Engineer: What surface does this minibinder cover? The target is a TPM domain-containing protein from Verrucomicrobiota, possibly just one domain of it.

Target: MKARDFISKLDDKHIVSAIQKAEQTTSGEIRVFVSRQEPEDAIVAAQAQFTALEMHKTSERNGVLIYVAPRVQRFAVVGDQAVHEKCGQEFWELVAREMTGHFKKSEFTQGILHGVHKAGELLARHFPGKPGDKNELSDEIGRD

Starting binder: MIQTFELEDGRKLIFDAYIEERKNGFYTATIDIYLKDGDDIEHLWTIEYPVWSKDPRTIEIIDDDEIPSFVVYVEPPQ

In silico complex, binder last:
Amino acid sequence: MKARDFISKLDDKHIVSAIQKAEQTTSGEIRVFVSRQEPEDAIVAAQAQFTALEMHKTSERNGVLIYVAPRVQRFAVVGDQAVHEKCGQEFWELVAREMTGHFKKSEFTQGILHGVHKAGELLARHFPGKPGDKNELSDEIGRD
Amino acid sequence: MIQTFELEDGRKLIFDAYIEERKNGFYTATIDIYLKDGDDIEHLWTIEYPVWSKDPRTIEIIDDDEIPSFVVYVEPPQ
């Protein structure tokens, strides 16, 4: 499957809406980044992008980045230290499971939507949102 | 570890899942997924996420239209 097909079929509006909805229930920040690059190591690239997006600047250290590199057909889920400290290893595995079930069938928008929903659900258990919480990061899908 | 599951149509779904140690004592899980159709092997996707232990783990990959789901063993570092 070509990266152009992934990118052209991705429903950005529904994904941004899903991020906004998930963030209503948690103080955690969830972002999606779709790269046109061909990283040999997606987790390293995802961590670099996490820093470039300033996601380490949440007060509760609870940012989560879903990073997708369709040209090499790789995705990574990374996040800040408090995500593991509070949600445990299960967080990463459940988000990855949701996305993988769809991605292996070329259902890319659905995979990302379910990943975002699962991340938000799990974050809300330990980082409940509060009325008036600031969202200082853009909810738009990151692209390069 | 390579793990192969036969699909109803005779194709095979192949998982190669393992944990590796990164720099500074940080670990990641990698799951490589391939589809085999006769002699043809196609890479589907590779999934990576952090792990905080080198203990063996399993992850269930669910197929929404058919059973069985795929229980995949994530091999600890060598």

Analyst: It covers an exposed strand edge and the neighbouring helices. The binder's fourth strand pairs with the backbone of target Q73, F75 and V77, while its fifth lies along the helix bearing target E93, R97 and K104. Every structure and binding outcome here comes from a model, not a measurement.

Engineer: Each step alters the parent, the best design so far. Does R57V weaken or strengthen the predicted grip?

Analyst: It weakens it greatly. On the fifth strand, R57 lies against target Q89 and E93 and forms a salt bridge with E93. Valine keeps neither contact, probably because it lacks both reach and charge.

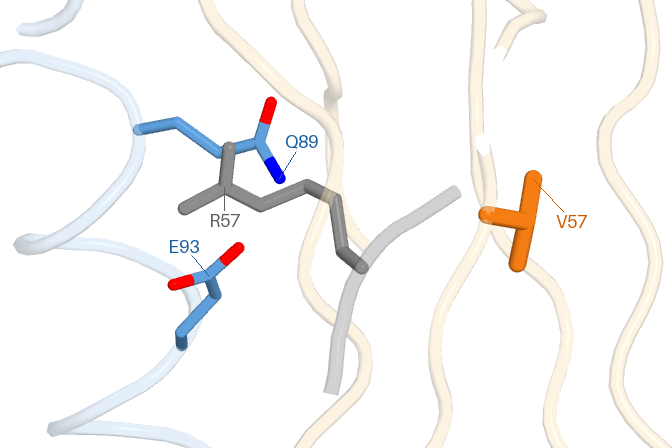
R57V beside target Q89 and E93, with the old side chain gray, the new one orange and target residues blue. These views use one predicted model apiece and draw its polar contacts as dashes; some don't hold up in repeat predictions, and the text doesn't count them.

Engineer: Does T30I help or harm binding?

Analyst: Neither, really, in the prediction. This third-strand position makes no lasting target contact as threonine or isoleucine. The starting design remains the parent.

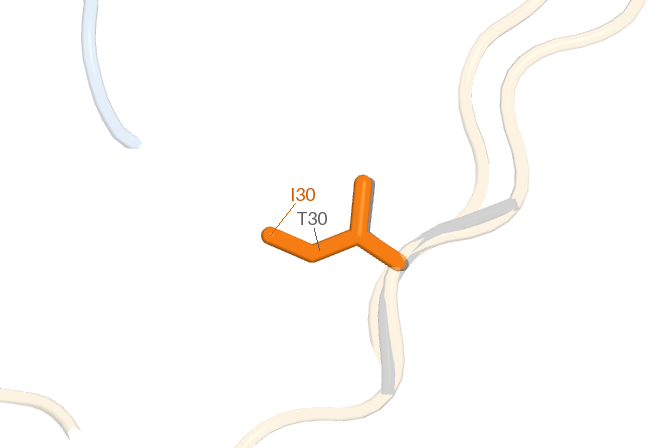
T30I, with no target residue near enough to draw.

Engineer: Up, down or flat for I33V, I59M and I61T together?

Analyst: Predicted binding goes far down. Binder I59 rests against target E93 and R97, I61 against T100 and K104, and I33 grazes T100. None of the replacements holds a contact, and the binder repositions. Losing hydrophobic support along the helix is a plausible cause, though no single substitution can be blamed.

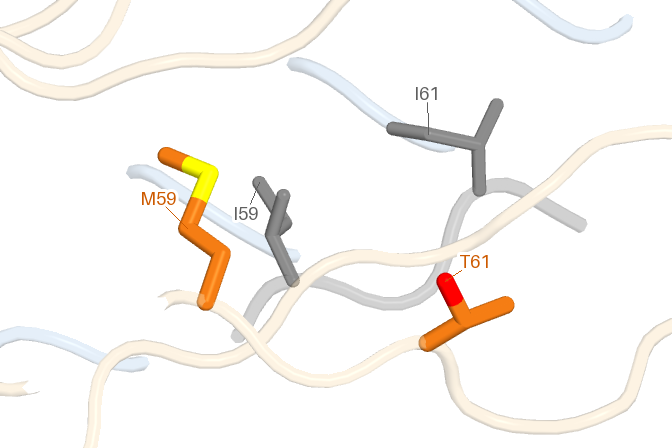
I59M and I61T, with the old binder overlaid on the new pose and no target residue near enough to draw.

Engineer: Your verdict on P50A, E60Y and F70L: help, hindrance or neither?

Analyst: A large predicted hindrance. Binder P50 touches target W92 and hydrogen-bonds through its backbone to Q89, whereas alanine only brushes I43 and V77. Y60 gives up the salt bridge to target R97, and L70 loses a faint contact with K104. The binder also moves, so the causes are entangled.

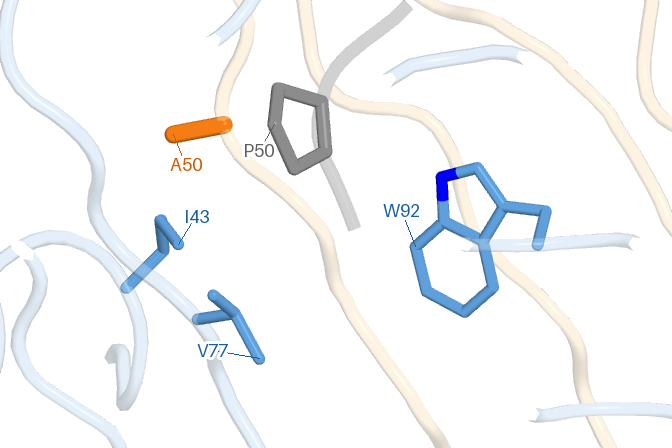
P50A with target I43, V77 and W92.

Engineer: Do H43F, I47V and I62P disrupt association?

Analyst: No, they are predicted to promote it, and this becomes the parent. On the fourth strand, F43 keeps histidine's contacts with target Q73, and V47 keeps isoleucine's with F75 and T100. In the loop, P62 retains target R97, adds G101 and gains a backbone hydrogen bond to K104. Proline may steady that loop, but the credit belongs to the trio.

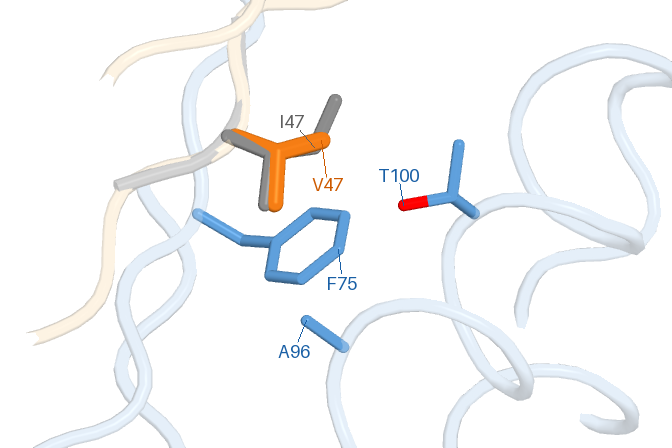
I47V with target F75, A96 and T100.

Engineer: Does F43L strengthen or weaken that grip?

Analyst: It weakens the modelled grip. Leucine preserves the backbone hydrogen bond to target Q73 but stops nestling against that residue. Histidine and phenylalanine both manage this, suggesting that a flat ring fits better.

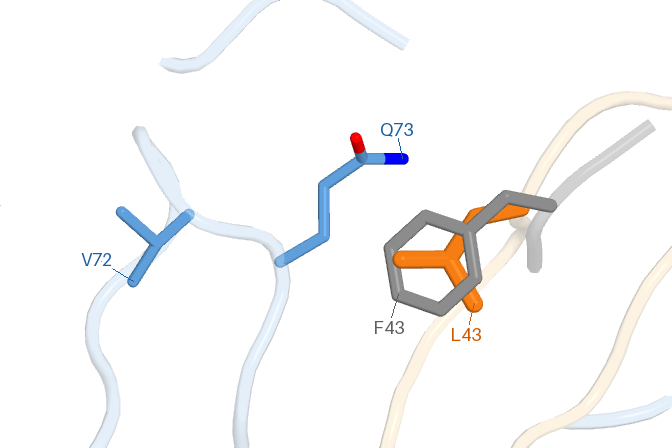
F43L beside target V72 and Q73.

Engineer: Does W52Y help or harm?

Analyst: It helps predicted binding and joins the parent. Like tryptophan, this loop tyrosine lies against target H84 and W92, with a backbone hydrogen bond to Q89. Elsewhere, binder D64 gains a salt bridge to target K104 and I59 trades E93 for A96, while V47 loses T100. The smaller ring may seat more easily, but its own contacts don't explain the gain.

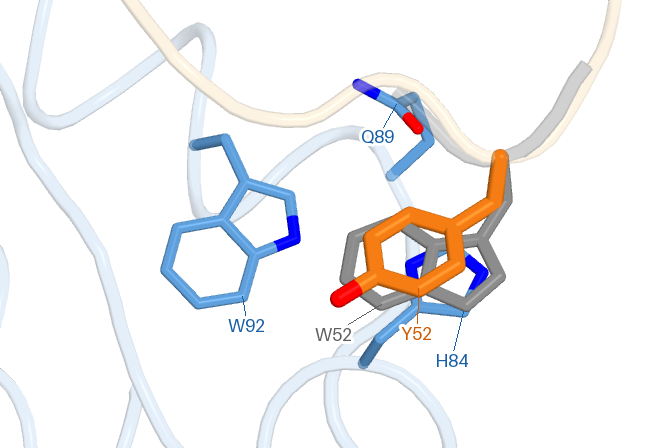
W52Y with target H84, Q89 and W92.

Engineer: And F43L on this parent: up, down or flat?

Analyst: Down, in the model. Again the backbone bond to target Q73 survives while the side-chain contact goes. The repeat supports a preference for a ring here.

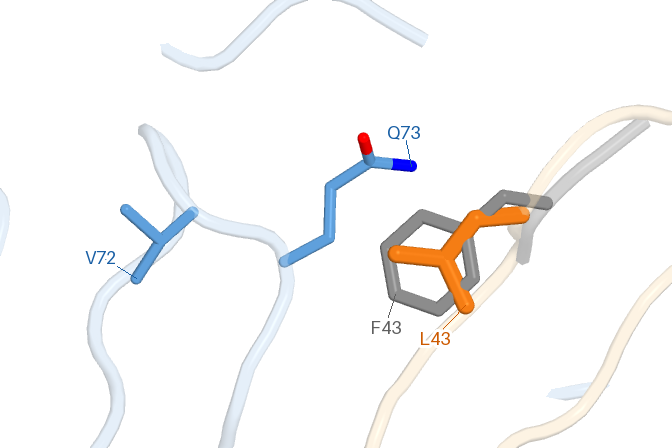
F43L on the Y52 parent, beside target V72 and Q73.

Engineer: Are L13A, Y49F and D65L a help or a hindrance?

Analyst: A major hindrance to predicted binding. A13 still touches target K104, and F49 keeps tyrosine's contacts with W92, E93 and A96. However, L65 loses a loop salt bridge to target K105, and binder I59 and I61 lose contacts along the helix. The lost charge may matter, but so may the missing hydroxyl or the smaller residue at 13.

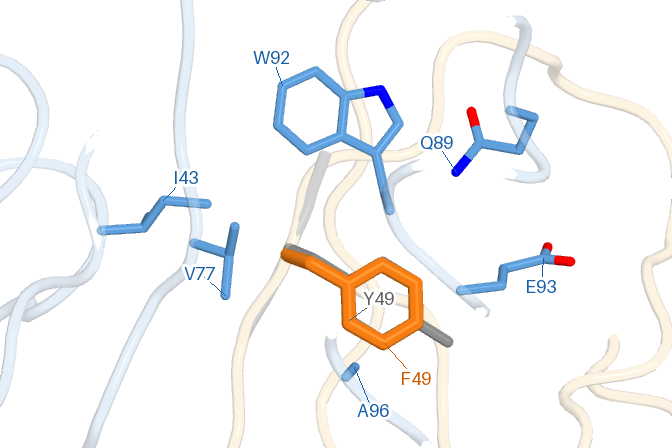
Y49F with target W92, E93, A96 and their neighbours.

Engineer: Does F15Y disrupt association?

Analyst: Yes, severely, as modelled. On the second strand, phenylalanine just grazes target T100, and tyrosine grazes K104 instead. Yet binder I59 loses target A96 and R97, and E60 loses its salt bridge to R97. Perhaps the added hydroxyl disturbs how the fifth strand sits.

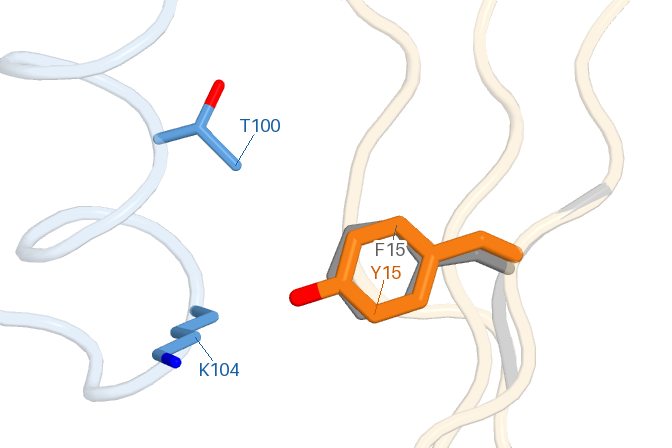
F15Y near target T100 and K104.

Engineer: Do W45M, T46D and V47W weaken or strengthen the grip?

Analyst: The predicted grip is much weaker. Binder W45 fills a largely hydrophobic pocket, and methionine keeps target Q73, F75, F103 and F108 but misses F6, V68, P70 and R74. D46 gains a salt bridge to target R74 while binder E48 loses its own. W47 reaches beyond target F75 to V77, A96, M99, T100 and F103. These additions apparently cannot offset an underfilled pocket, or the new bulk is itself harmful.

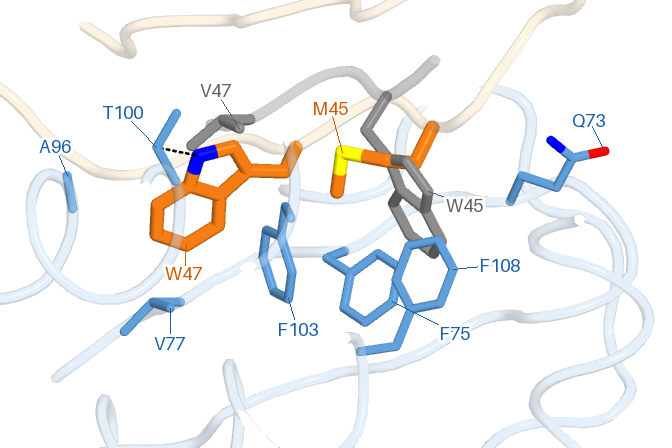
W45M and V47W with target F75, F103, F108 and surrounding residues.

Engineer: Does V51N help or harm?

Analyst: It harms predicted binding. The loop valine only skims target Q89, while asparagine hydrogen-bonds to it, and binder L44 loses target K104. The contacts offer no clear explanation, though a new hydrogen bond may gain little when it replaces bonds to water.

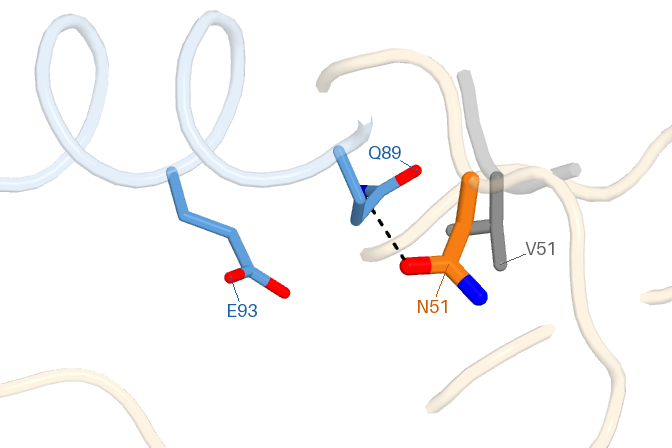
V51N near target Q89 and E93.

Engineer: Up, down or flat for P50Q, I59F and I61K?

Analyst: Sharply down, by prediction. Q50 gives up target Q89 and W92 for glancing contact with I43 and Q47. F59 and K61 lose the helix, and the binder settles differently. This echoes the earlier combinations that replace the proline or both isoleucines, though none isolates a position.

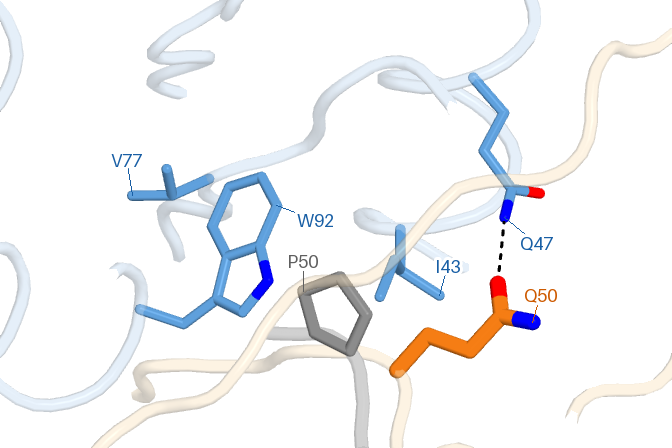
P50Q with target I43, Q47, V77 and W92.

Engineer: What is the verdict on Y49I?

Analyst: A substantial hindrance in the model. Isoleucine keeps target W92, E93 and A96 and adds V77, but binder W45 loses target F75 and I59 loses A96. A branched side chain may support the surrounding fit less well than tyrosine's flat ring.

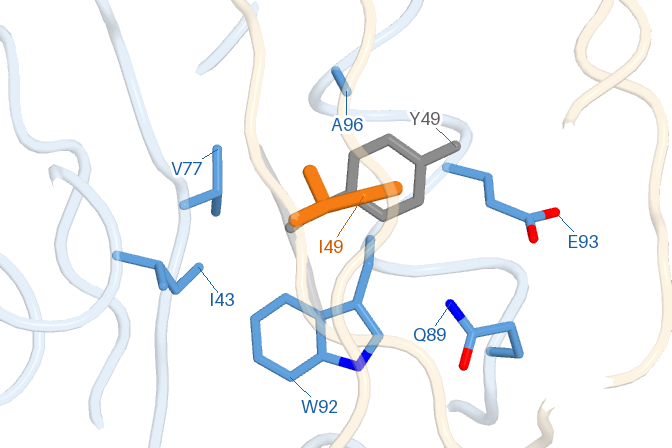
Y49I with target V77, W92, E93, A96 and their neighbours.

Engineer: Do L13V, V47M and E48I disrupt association?

Analyst: Yes, they are expected to. V13 loses target K104, while M47 adds A96 and T100. I48 preserves strand pairing and removes a negative charge near target D41, but forfeits the R74 salt bridge and a hydrogen bond to the I43 backbone. Those polar losses may contribute, as may the lost salt bridges from binder D64 and D65 to target K105.

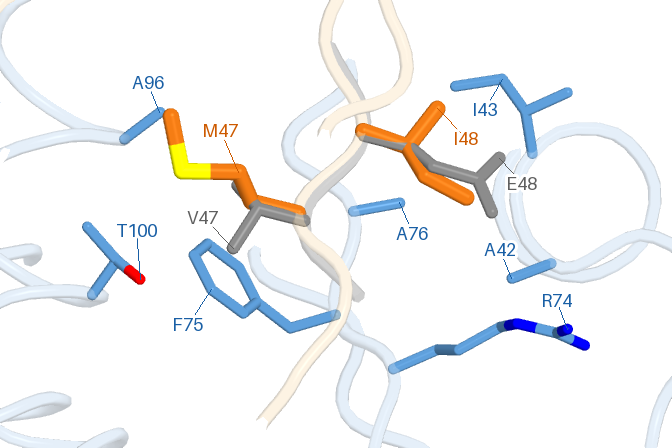
E48I and V47M with target I43, R74, F75, A96, T100 and nearby residues.

Engineer: Stronger or weaker with L44Y, W45R and R57L?

Analyst: Far weaker, as predicted, and the binder's placement is too uncertain to read new contacts. In the parent, L44 touches target Q73 and K104, W45 fills the pocket, and R57 pairs with E93. Putting a charge into that pocket and removing the salt bridge are both plausible causes.

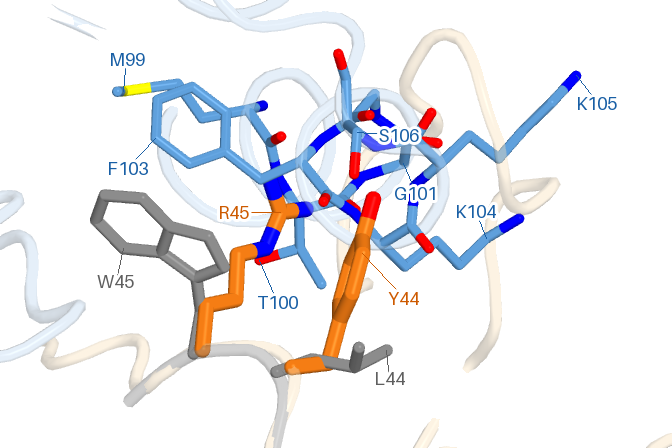
W45R and L44Y overlaid on the parent's pose, near target M99 through S106.

Engineer: Does V47Y alone help or harm?

Analyst: It harms predicted binding badly. Valine touches just target F75, while tyrosine adds V77, A96 and M99. Meanwhile binder W45 loses target F103, L44 loses K104 and I59 loses A96. The ring probably crowds its neighbours, which fits the poor showing of the combinations carrying tryptophan or methionine here.

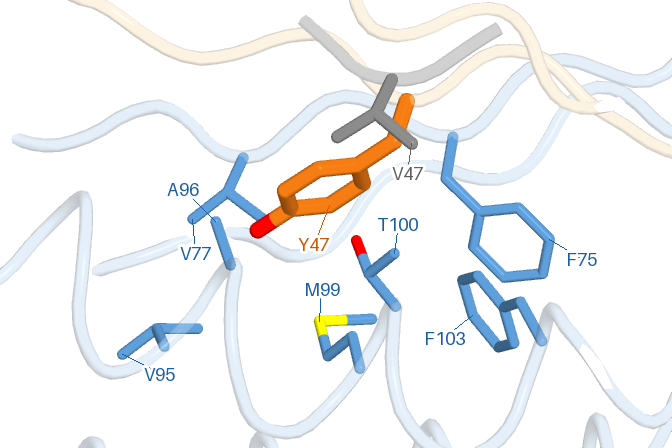
V47Y with target F75, V77, A96, M99 and their neighbours.

Engineer: Up, down or flat for L44V, E48Q and D64L?

Analyst: Computed binding goes far down. V44 keeps leucine's contacts. Q48 retains strand pairing and hydrogen-bonds to the backbone of target A42 and I43, but loses A76 and the R74 salt bridge. L64 still touches target K105 but forfeits salt bridges to it and K104. Removing both acids is a likely cause, though their shares are unknown.

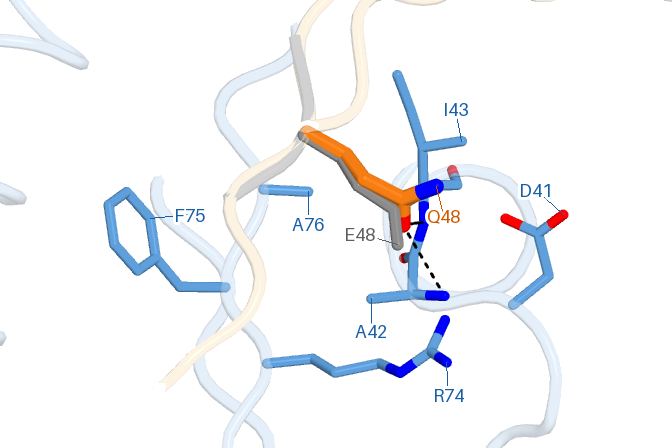
E48Q with target D41, A42, I43, R74, F75 and A76.

Engineer: Which design is best overall?

Analyst: The one carrying H43F, I47V, I62P and W52Y. It is predicted to bind better than the start, with a confidently modelled interface.

Final binder: MIQTFELEDGRKLIFDAYIEERKNGFYTATIDIYLKDGDDIEFLWTVEYPVYSKDPRTIEIPDDDEIPSFVVYVEPPQ

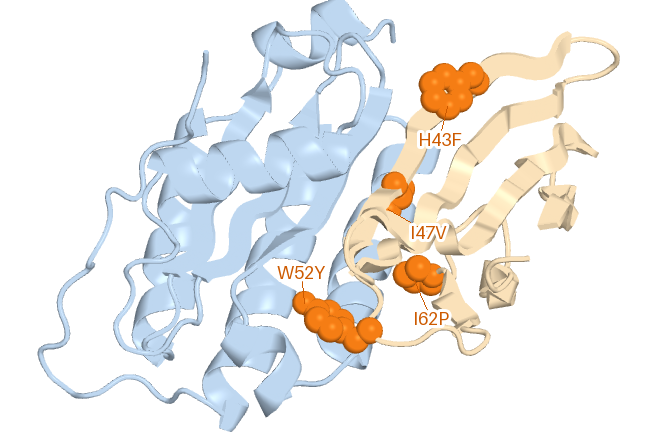
The final complex, with the target pale blue, the binder pale orange and side chains differing from the start as orange spheres.

Engineer: What does this target want from a binder?

Analyst: The predictions favor a strand paired with target Q73, F75 and V77, with a large aromatic, W45, in the pocket by F103 and F108. Along that binder strand they favor a ring at 43, a compact hydrophobic residue at 47 and tyrosine at 49, followed by tyrosine over tryptophan at loop position 52. Binder R57 supplies a long positive side chain for target E93.

Evidence from combined substitutions also favors keeping binder P50, the isoleucines at 59 and 61 against the helix, proline at 62, and acids at 48, 60, 64 and 65 facing target R74, R97, K104 and K105.

The models argue against bulk at binder position 47, a hydroxyl on F15, asparagine at 51 and sacrificing those salt bridges. Extra contacts at one position are a poor guide when neighbouring residues lose theirs.